The target was an isochorismatase-like domain-containing protein from a land plant, possibly just one domain of it. Its site centred on an exposed β-strand, flanked by helices and loops bearing both hydrophobic and charged side chains.

Target sequence: MSMADKWNQTALLVIDMQNDFILEDGLMKVNGGKAIVPNVIKAVDIARQRGILVVWVVREHDPQGRDAELFRRHLYSPGNVGPTSKGSVGAELVDGLVIKEGDYKLVKTRFSAFFATHLHSFLRTEGIKSLVISGVQTPNCVRQTVFDAVALDYQPVTVIVDATAAATPDIHDGSRKEENRKGKEEENLESESTLRHT

Starting minibinder, 83 residues: MNLDDYSDYLRYALEIIRLFAPPGDGEVEVYRDGDLLFVRASGGVEVVFLIDDDDDDDDDDDDEEESVSLSWEELEELADRRR

The predicted pose of the binder on its target:
């Protein structure tokens, strides 16, 4: 099968790229979320150029928290706007990520985009057989969505590493940074002990 | 394709694949398609990197090689080169 034929059966899922997860003042800010935004924009542009269906996966909750996980429900109380409440600015996609004609928006209330949603039936109806995954957060919504996608026999399931917010091991020479930090700590300890004799 | 140019990406790929799938017992395929660098392994999950498009230094590389295959051991060796 040619690459062009493969892309016609592929969808890009853009997961949870919403103000409350991405912005510095977001109610559920994800570490590294803001940093990936340029790459998510690039991924969407590439997907559109290749004829890949773009699916915007967003978390939206009833403002009273009636559909939130039990462990999150305390975040939704009268008089406050809880995280990604339907209709709130926090639930909106970050600037630069724009839903266009032909895209699909999927609302979820759990980690996996597949859990208790119509995503699988929609993708099957569109003839989608493979998925590309981007967005936040790698150990949560991204991971649970990938596991469900594999279990549902999507193949391949491809993760855009630099368009997900993931804990990446430090591959730089950490001994250089570690030595600088140790030097500061030893200097501080000597200064403190010298000053404490009274 | 020169895999030495992608050693940092291969290290990241190994770390990410391990988060989603156990190591496969087959080959790992590395291939490029335009601005995309794919690392495919067994287990149903692959990863892709968004390679920077052309800076002024980047020659147009019409590399017609679709893929280069590695064993898992070869991938780990390339991932460890900087250490």
């Amino acid at each position: 099968m040619s690459m062009a034929d493969k892309w016609n059966q592929t969808a890009l899922l853009v997961i949870d790229m919403q103000n409350d997860f991405i912005l510095e003042d977001g109610l559920m800010k994800v570490n590294g979320g803001k940093a990936i935004v340029p790459n998510v924009i690039k991924a969407v542009d590439i997907a559109r150029q290749r004829g890949i269906l773009v699916v915007w996966v967003v978390r939206e909750h009833d403002p009273q928290g009636r559909d939130a996980e039990l462990f999150r429900r305390h975040l939704y109380s009268p008089g406050n706007v809880g995280p990604t409440s339907k209709g709130s600015v926090g639930a909106e996609l970050v600037d630069g990520l724009v839903i266009k004609e032909g895209d699909y928006k999927l609302v979820k209330t759990r980690f996996s985009a597949f859990f208790a949603t119509h995503l699988h039936s929609f993708l099957r109806t569109e003839g989608i057989k493979s998925l590309v995954i981007s967005g936040v957060q790698t150990p949560n919504c991204v991971r649970q969505t990938v596991f469900d996608a594999v279990a549902l026999d999507y193949q391949p399931v491809t993760v855009i590493v630099d368009a997900t917010a993931a804990a990446t091991p430090d591959i730089h020479d950490g001994s250089r940074k570690e030595e600088n930090r140790k030097g500061k700590e030893e200097e501080n300890l000597e200064s403190e002990s010298t000053l404490r004799h009274t | 394709m020169n895999l030495d140019d992608y050693s940092d990406y291969l290290r990241y790929a190994l770390e990410i694949i391990r988060l989603f799938a156990p190591p496969g017992d087959g080959e790992v395929e590395v291939y490029r398609d335009g601005d995309l660098l794919f690392v495919r392994a067994s287990g149903g999950v692959e990863v892709v990197f968004l390679i920077d498009d052309d800076d002024d230094d980047d020659d147009d590389d019409d590399d017609e090689e679709e893929s280069v295959s590695l064993s898992w051991e070869e991938l780990e060796e390339l991932a460890d080169r900087r250490r």

All structures and effects on binding described here were computed, so they are plausible predictions and not measurements.

At the start, the binder's third strand paired with the target's strand, with backbone hydrogen bonds joining binder Gly44, Glu46 and Val48 to target Val157, Val159 and Val161. The binder's first helix, the loop after it and its other strands supplied contacts around this seam. Each step edited the running best, and every edit refers to a binder residue.

## Step 1: Ile51Glu and Arg83Leu

Ile51Glu with Arg83Leu underperformed in silico, and the starting design stayed. The backbone of loop residue Ile51 had hydrogen-bonded to target Lys42, whereas glutamate only grazed that lysine, despite its complementary charge. Position 83 made no lasting contact in either form, so the lost bond was the likelier cause.

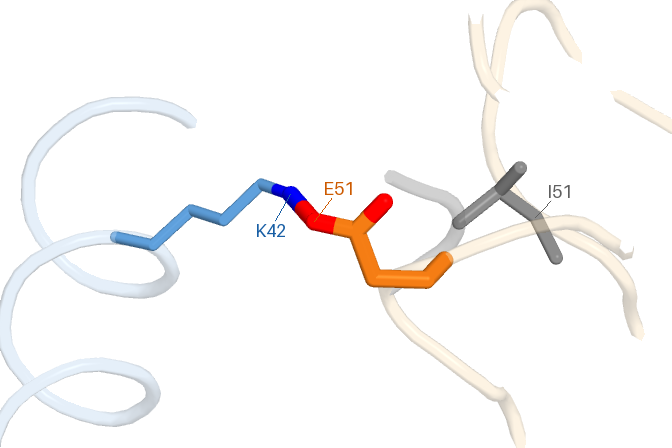
Ile51Glu beside target Lys42, with the old side chain gray, the new one orange and target residues blue. The close-ups each come from a single predicted structure, whose polar contacts are dashed; the description keeps to bonds found in a majority of the models.

## Step 2: Tyr12Phe and Phe49Trp

Tyr12Phe and Phe49Trp gave a poorer predicted binder and were dropped. Tyr12, in the first helix, had rested against target Ile171, and Phe49, in the pairing strand, against target Val161 and Asp162. The variant could not be placed reliably, leaving no new contacts to explain the result.

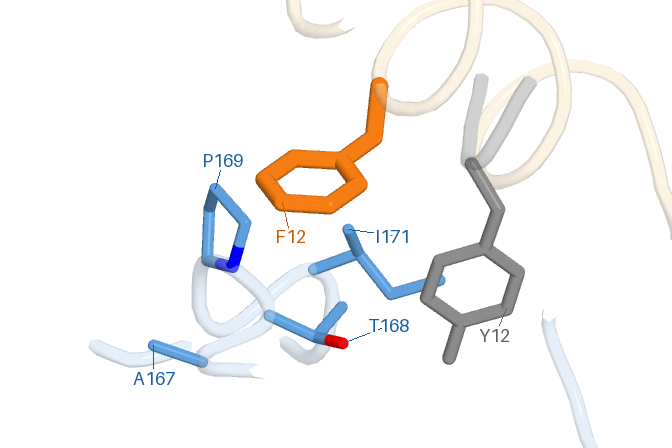
Tyr12Phe, overlaid on the earlier pose, near target Ala167, Thr168, Pro169 and Ile171.

## Step 3: Tyr12Arg and Phe20Leu

Tyr12Arg with Phe20Leu was superior by the score and became the running best. Arg12 exchanged tyrosine's contact with target Ile171 for a salt bridge to target Asp162. In the loop, Leu20 kept phenylalanine's contacts with target Arg143, Val146 and Val159, though not Val142. The binder shifted, bringing its Leu19 against target Pro139 and breaking the salt bridge from its Asp33 to target Arg50. The new charge pair and a more compact hydrophobic residue may both have helped.

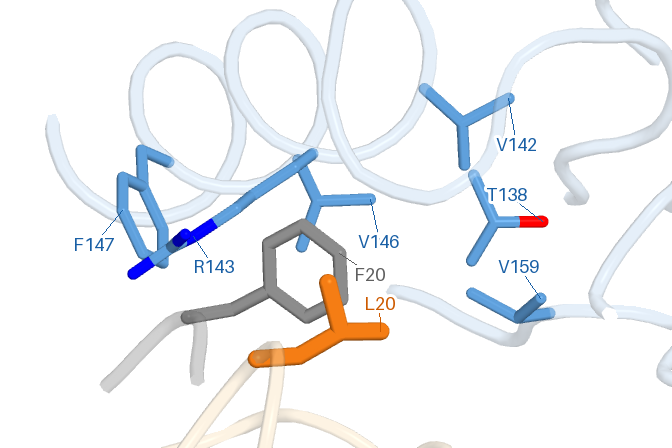
Phe20Leu among target Val142, Arg143, Val146 and Val159.

## Step 4: Leu20Phe and Val48Ser

Leu20Phe and Val48Ser proved inferior by the score and were discarded. The restored phenylalanine reached target Phe147 in place of Val159, and binder Leu19 left target Pro139. Ser48 preserved the strand's backbone bonds but lost valine's contacts with target Thr158 and Ile160. A hydroxyl probably suited that isoleucine poorly, although either edit could have been responsible.

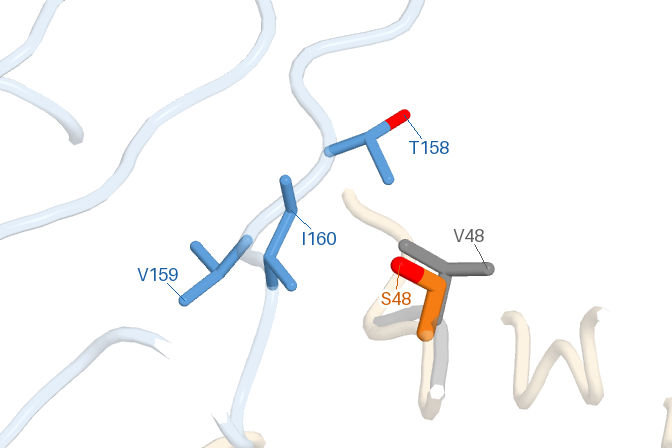
Val48Ser opposite target Thr158, Val159 and Ile160.

## Step 5: Leu20Gln and Val45Ala

Leu20Gln with Val45Ala produced a far poorer predicted binder. Leu20 had nestled against target Arg143, Val146 and Val159, while strand residue Val45 had brushed target Val146, Val150 and Val157. Neither replacement held a contact. The pose moved, and binder Glu46 lost its backbone bond to target Val157. This valine-rich patch apparently needed nonpolar cover that a polar amide and a lone methyl could not provide.

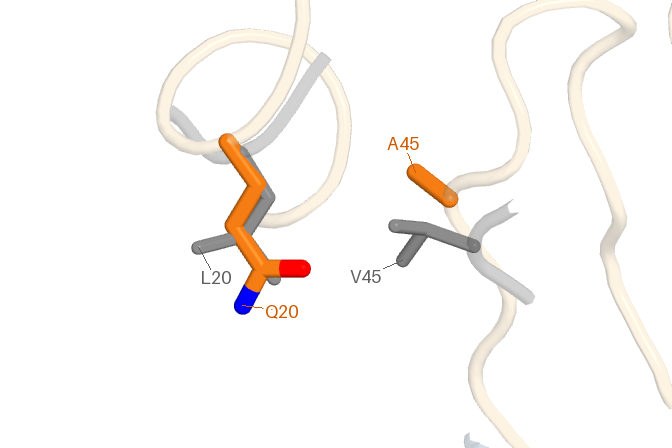
Leu20Gln and Val45Ala, with the old binder overlaid on the new pose.

## Step 6: Ile16Ala and Asp35Pro

Ile16Ala and Asp35Pro outperformed the running best in silico, and both were carried forward. Shortening helix residue 16 left only a glancing contact with target Val161. Loop residue 35, previously out of contact, now lightly met target Ile46 and Arg50. Binder Asp33 regained its salt bridge to target Arg50, and binder Leu50 settled against target Asn39 and Lys42. Proline may have stiffened the loop, or alanine may have let the binder seat differently.

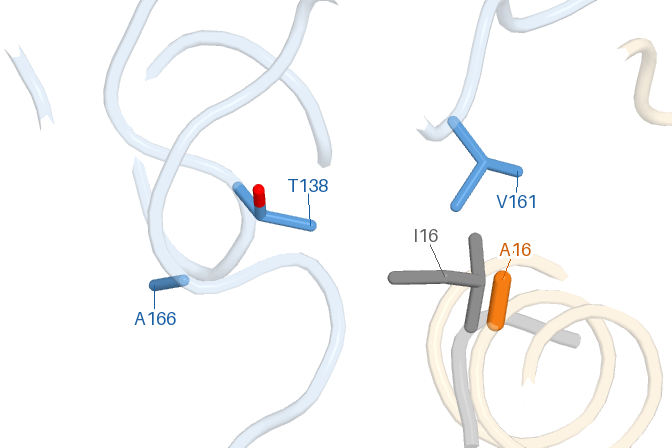
Ile16Ala near target Thr138, Val161 and Ala166.

## Step 7: Phe49Ala and Asp52Phe

Phe49Ala with Asp52Phe underperformed in silico by a wide margin. Alanine scarcely reached target Val161 and Asp162, which the ring had covered. Loop residue 52 went from skimming target Lys42 to lying against target Asn39, while binder Leu50 lost contact with that lysine. The missing ring at 49 seemed the likeliest cause, and a new ring nearby did not compensate.

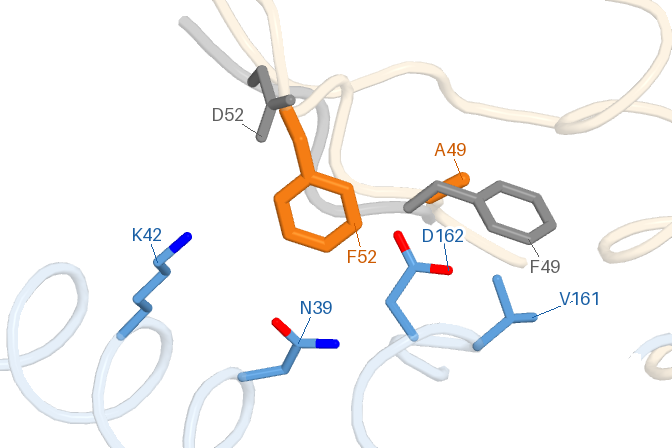
Phe49Ala and Asp52Phe with target Asn39, Lys42, Val161 and Asp162.

## Step 8: Val48Ala and Leu50Phe

Val48Ala and Leu50Phe made a better predicted binder, which became the running best. At the end of the pairing strand, Phe50 kept leucine's contacts with target Asn39, Lys42 and Ile160 and added Ala43 and Ile46. It no longer leaned on target Asp162 but retained its backbone bond there. Ala48 gave up target Thr158 while keeping Ile160 and the strand pairing. The larger ring plausibly filled the space between the target's helix and strand more fully, though neither edit was tested alone.

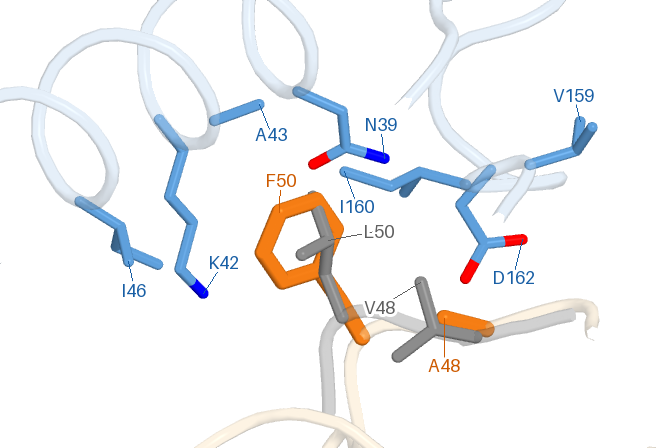
Leu50Phe and Val48Ala with target Asn39, Lys42, Ala43, Ile46 and Ile160.

## Step 9: Phe38Asn and Glu76Asp

Phe38Asn with Glu76Asp was about level by the score, so the running best stood. In the second strand, asparagine kept only a trace of the ring's contact with target Thr158, suggesting that this contact was dispensable. Position 76, in the second helix, remained outside the interface.

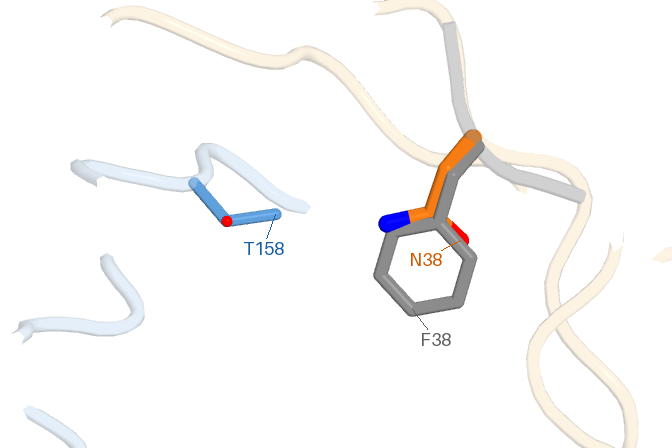
Phe38Asn beside target Thr158.

## Step 10: Glu15Asn and Gly44Leu

Glu15Asn and Gly44Leu made little difference in silico and were not kept. Helix position 15 had no stable contact before or after. Leu44 made the same bond to target Val157 as glycine, using backbone atoms that both residues possess. A new hydrogen bond from binder Gly43 to target Gln155 brought no evident benefit.

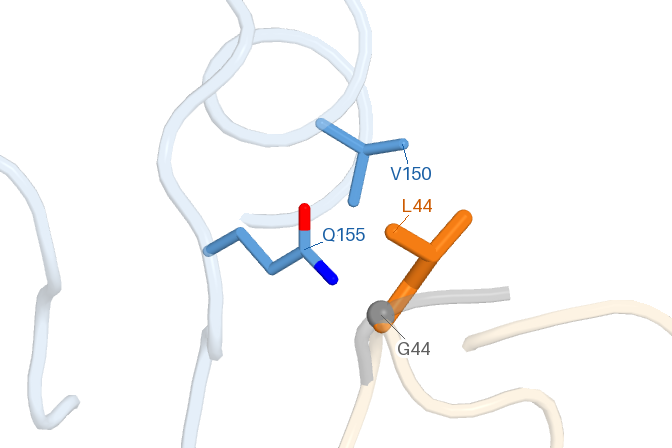
Gly44Leu near target Val150 and Gln155.

## Step 11: Glu46Val and Ala48Lys

The variant with Glu46Val and Ala48Lys was inferior by the score. Both positions kept their backbone bonds, but valine could not reproduce glutamate's hydrogen bond to target Thr158, and lysine brought a positive charge near target Arg50. The pose shifted, parting binder Asp33 from that arginine and binder Phe50 from target Ile46. Repulsion was a reasonable explanation, perhaps compounded by the lost hydrogen bond.

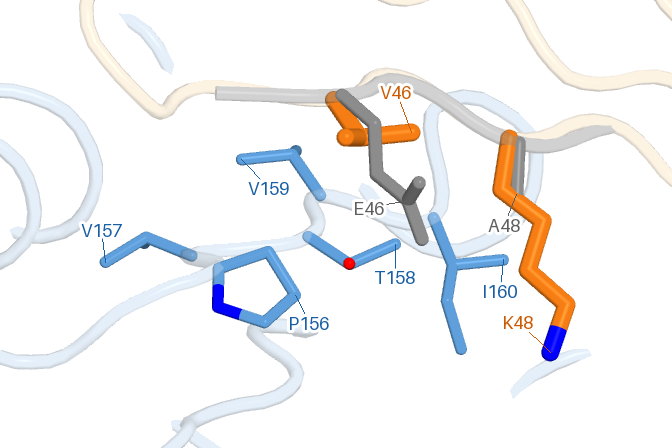
Ala48Lys and Glu46Val along target Pro156 to Ile160.

## Step 12: Glu15Asp and Glu46Gln

Glu15Asp with Glu46Gln yielded a comparable predicted binder and was not adopted. Position 15 stayed disengaged, while Gln46 reproduced glutamate's contacts, including the hydrogen bond to target Thr158. A negative charge at 46 therefore appeared unnecessary.

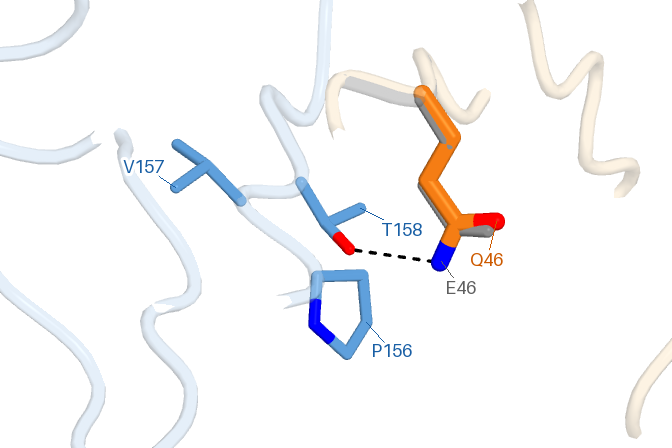
Glu46Gln opposite target Pro156, Val157 and Thr158.

## Step 13: Arg11Glu and Glu15Met

Arg11Glu and Glu15Met roughly tied with the running best in silico and did not replace it. Neither helix position engaged the target consistently in either form, which probably explained why reversing one charge and removing another mattered so little.

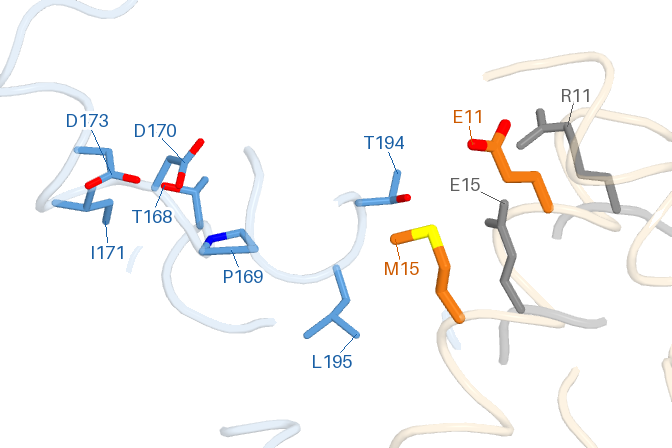
Glu15Met and Arg11Glu with target Pro169, Asp170, Ile171 and Asp173.

## Step 14: Glu15Asp and Leu19Met

Glu15Asp with Leu19Met left predicted binding about the same, and the running best held. Met19 retained the helix's backbone bond to target Arg143, but its side chain moved from that arginine to target Thr138 and Pro139. This looked like an even trade, with Asp15 again uninvolved.

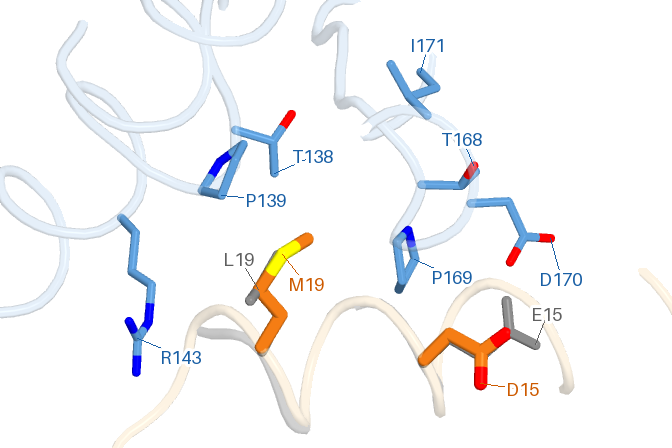
Leu19Met and Glu15Asp with target Thr138, Pro139, Arg143 and Pro169.

## Step 15: Glu46Gly and Phe50Trp

Glu46Gly and Phe50Trp underperformed in silico. Tryptophan met the same target residues as phenylalanine, gaining no new partner for its bulk. Glycine kept the backbone pairing but lost the side-chain contacts with target Thr158, which now hydrogen-bonded to binder Arg40. Glycine's flexibility may have loosened the strand, although crowding by tryptophan could not be excluded.

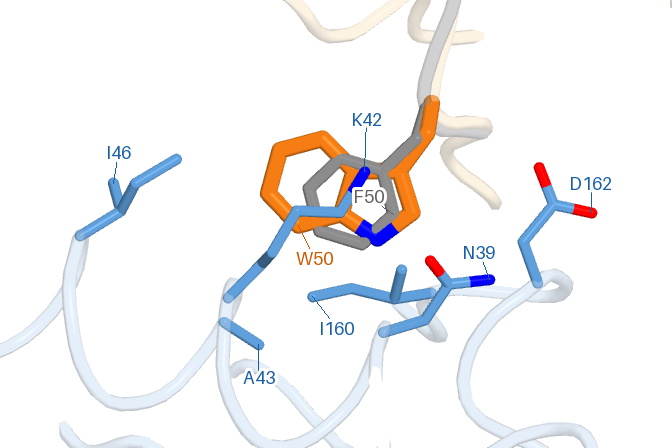
Phe50Trp among target Asn39, Lys42, Ala43, Ile46 and Ile160.

## Step 16: Val45Ile and Ala48Leu

Val45Ile with Ala48Leu was roughly equal by the score and was set aside. Ile45 made fuller contact with target Val150 than valine had, and Leu48 reached target Thr158 as well as Ile160. Binder Arg40 also drew near the like-charged target Lys6, possibly offsetting these gains. Extra contact did not guarantee a better prediction.

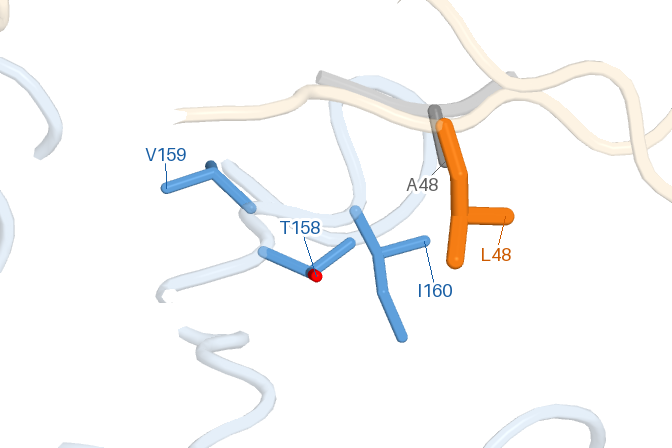
Ala48Leu opposite target Thr158, Val159 and Ile160.

## Step 17: Phe50Tyr and Arg83Tyr

Phe50Tyr and Arg83Tyr performed much like the running best in silico and were not retained. Tyr50 replaced phenylalanine's nonpolar contacts with target Ala43 and Ile46 by hydrogen bonds to the backbone of target Asn39 and Ala43. Those bonds may merely have repaid the cost of burying a hydroxyl. Position 83 still had no lasting partner.

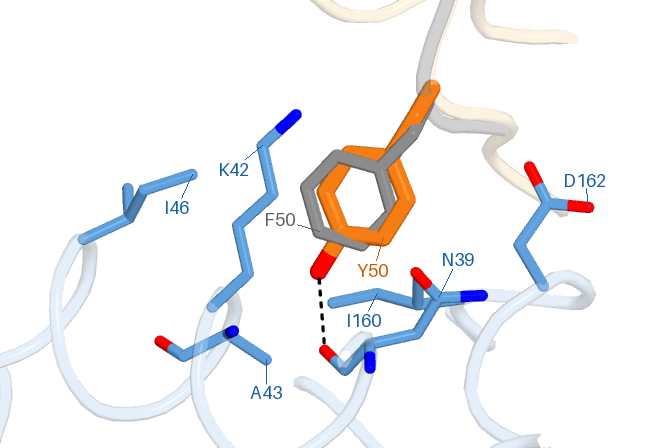
Phe50Tyr among target Asn39, Lys42, Ala43, Ile46 and Asp162.

## What the predictions favored

The best design came from step 8 and was a far better predicted binder than the start. It carried Tyr12Arg, Ile16Ala, Phe20Leu, Asp35Pro, Val48Ala and Leu50Phe, and its interface was modelled with confidence.

Final sequence: MNLDDYSDYLRRALEAIRLLAPPGDGEVEVYRDGPLLFVRASGGVEVAFFIDDDDDDDDDDDDEEESVSLSWEELEELADRRR

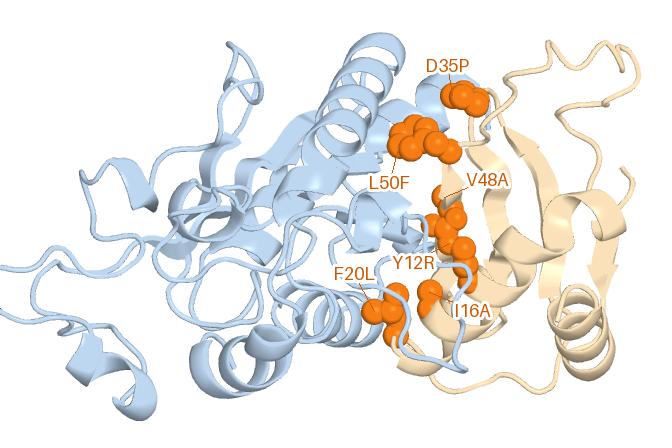
The final complex, with the target pale blue, the binder pale orange and side chains changed from the start as orange spheres.

The predictions favored a binder strand paired through positions 44, 46 and 48 with target Val157, Val159 and Val161. Along it, they preferred glutamate or glutamine at 46 to hydrogen-bond with target Thr158, and a nonpolar residue such as alanine or leucine at 48. Binder Val47 and Phe49 covered target Val161, while phenylalanine or tyrosine at 50 fitted between the target's helix and its Ile160. Beside the strand, the favored design placed Leu20 at the valine-rich patch and accepted leucine or methionine at 19. Salt bridges joined binder Arg12 to target Asp162 and binder Asp33 to target Arg50, the latter returning when Ala16 and Pro35 arrived.

Because the edits came in pairs, the things to avoid remained inferences. The predictions disfavored variants that stripped nonpolar cover from binder positions 20 and 45, removed the ring at 49, put serine or lysine at 48, lost the hydrogen-bonding side chain at 46, or placed glutamate at 51.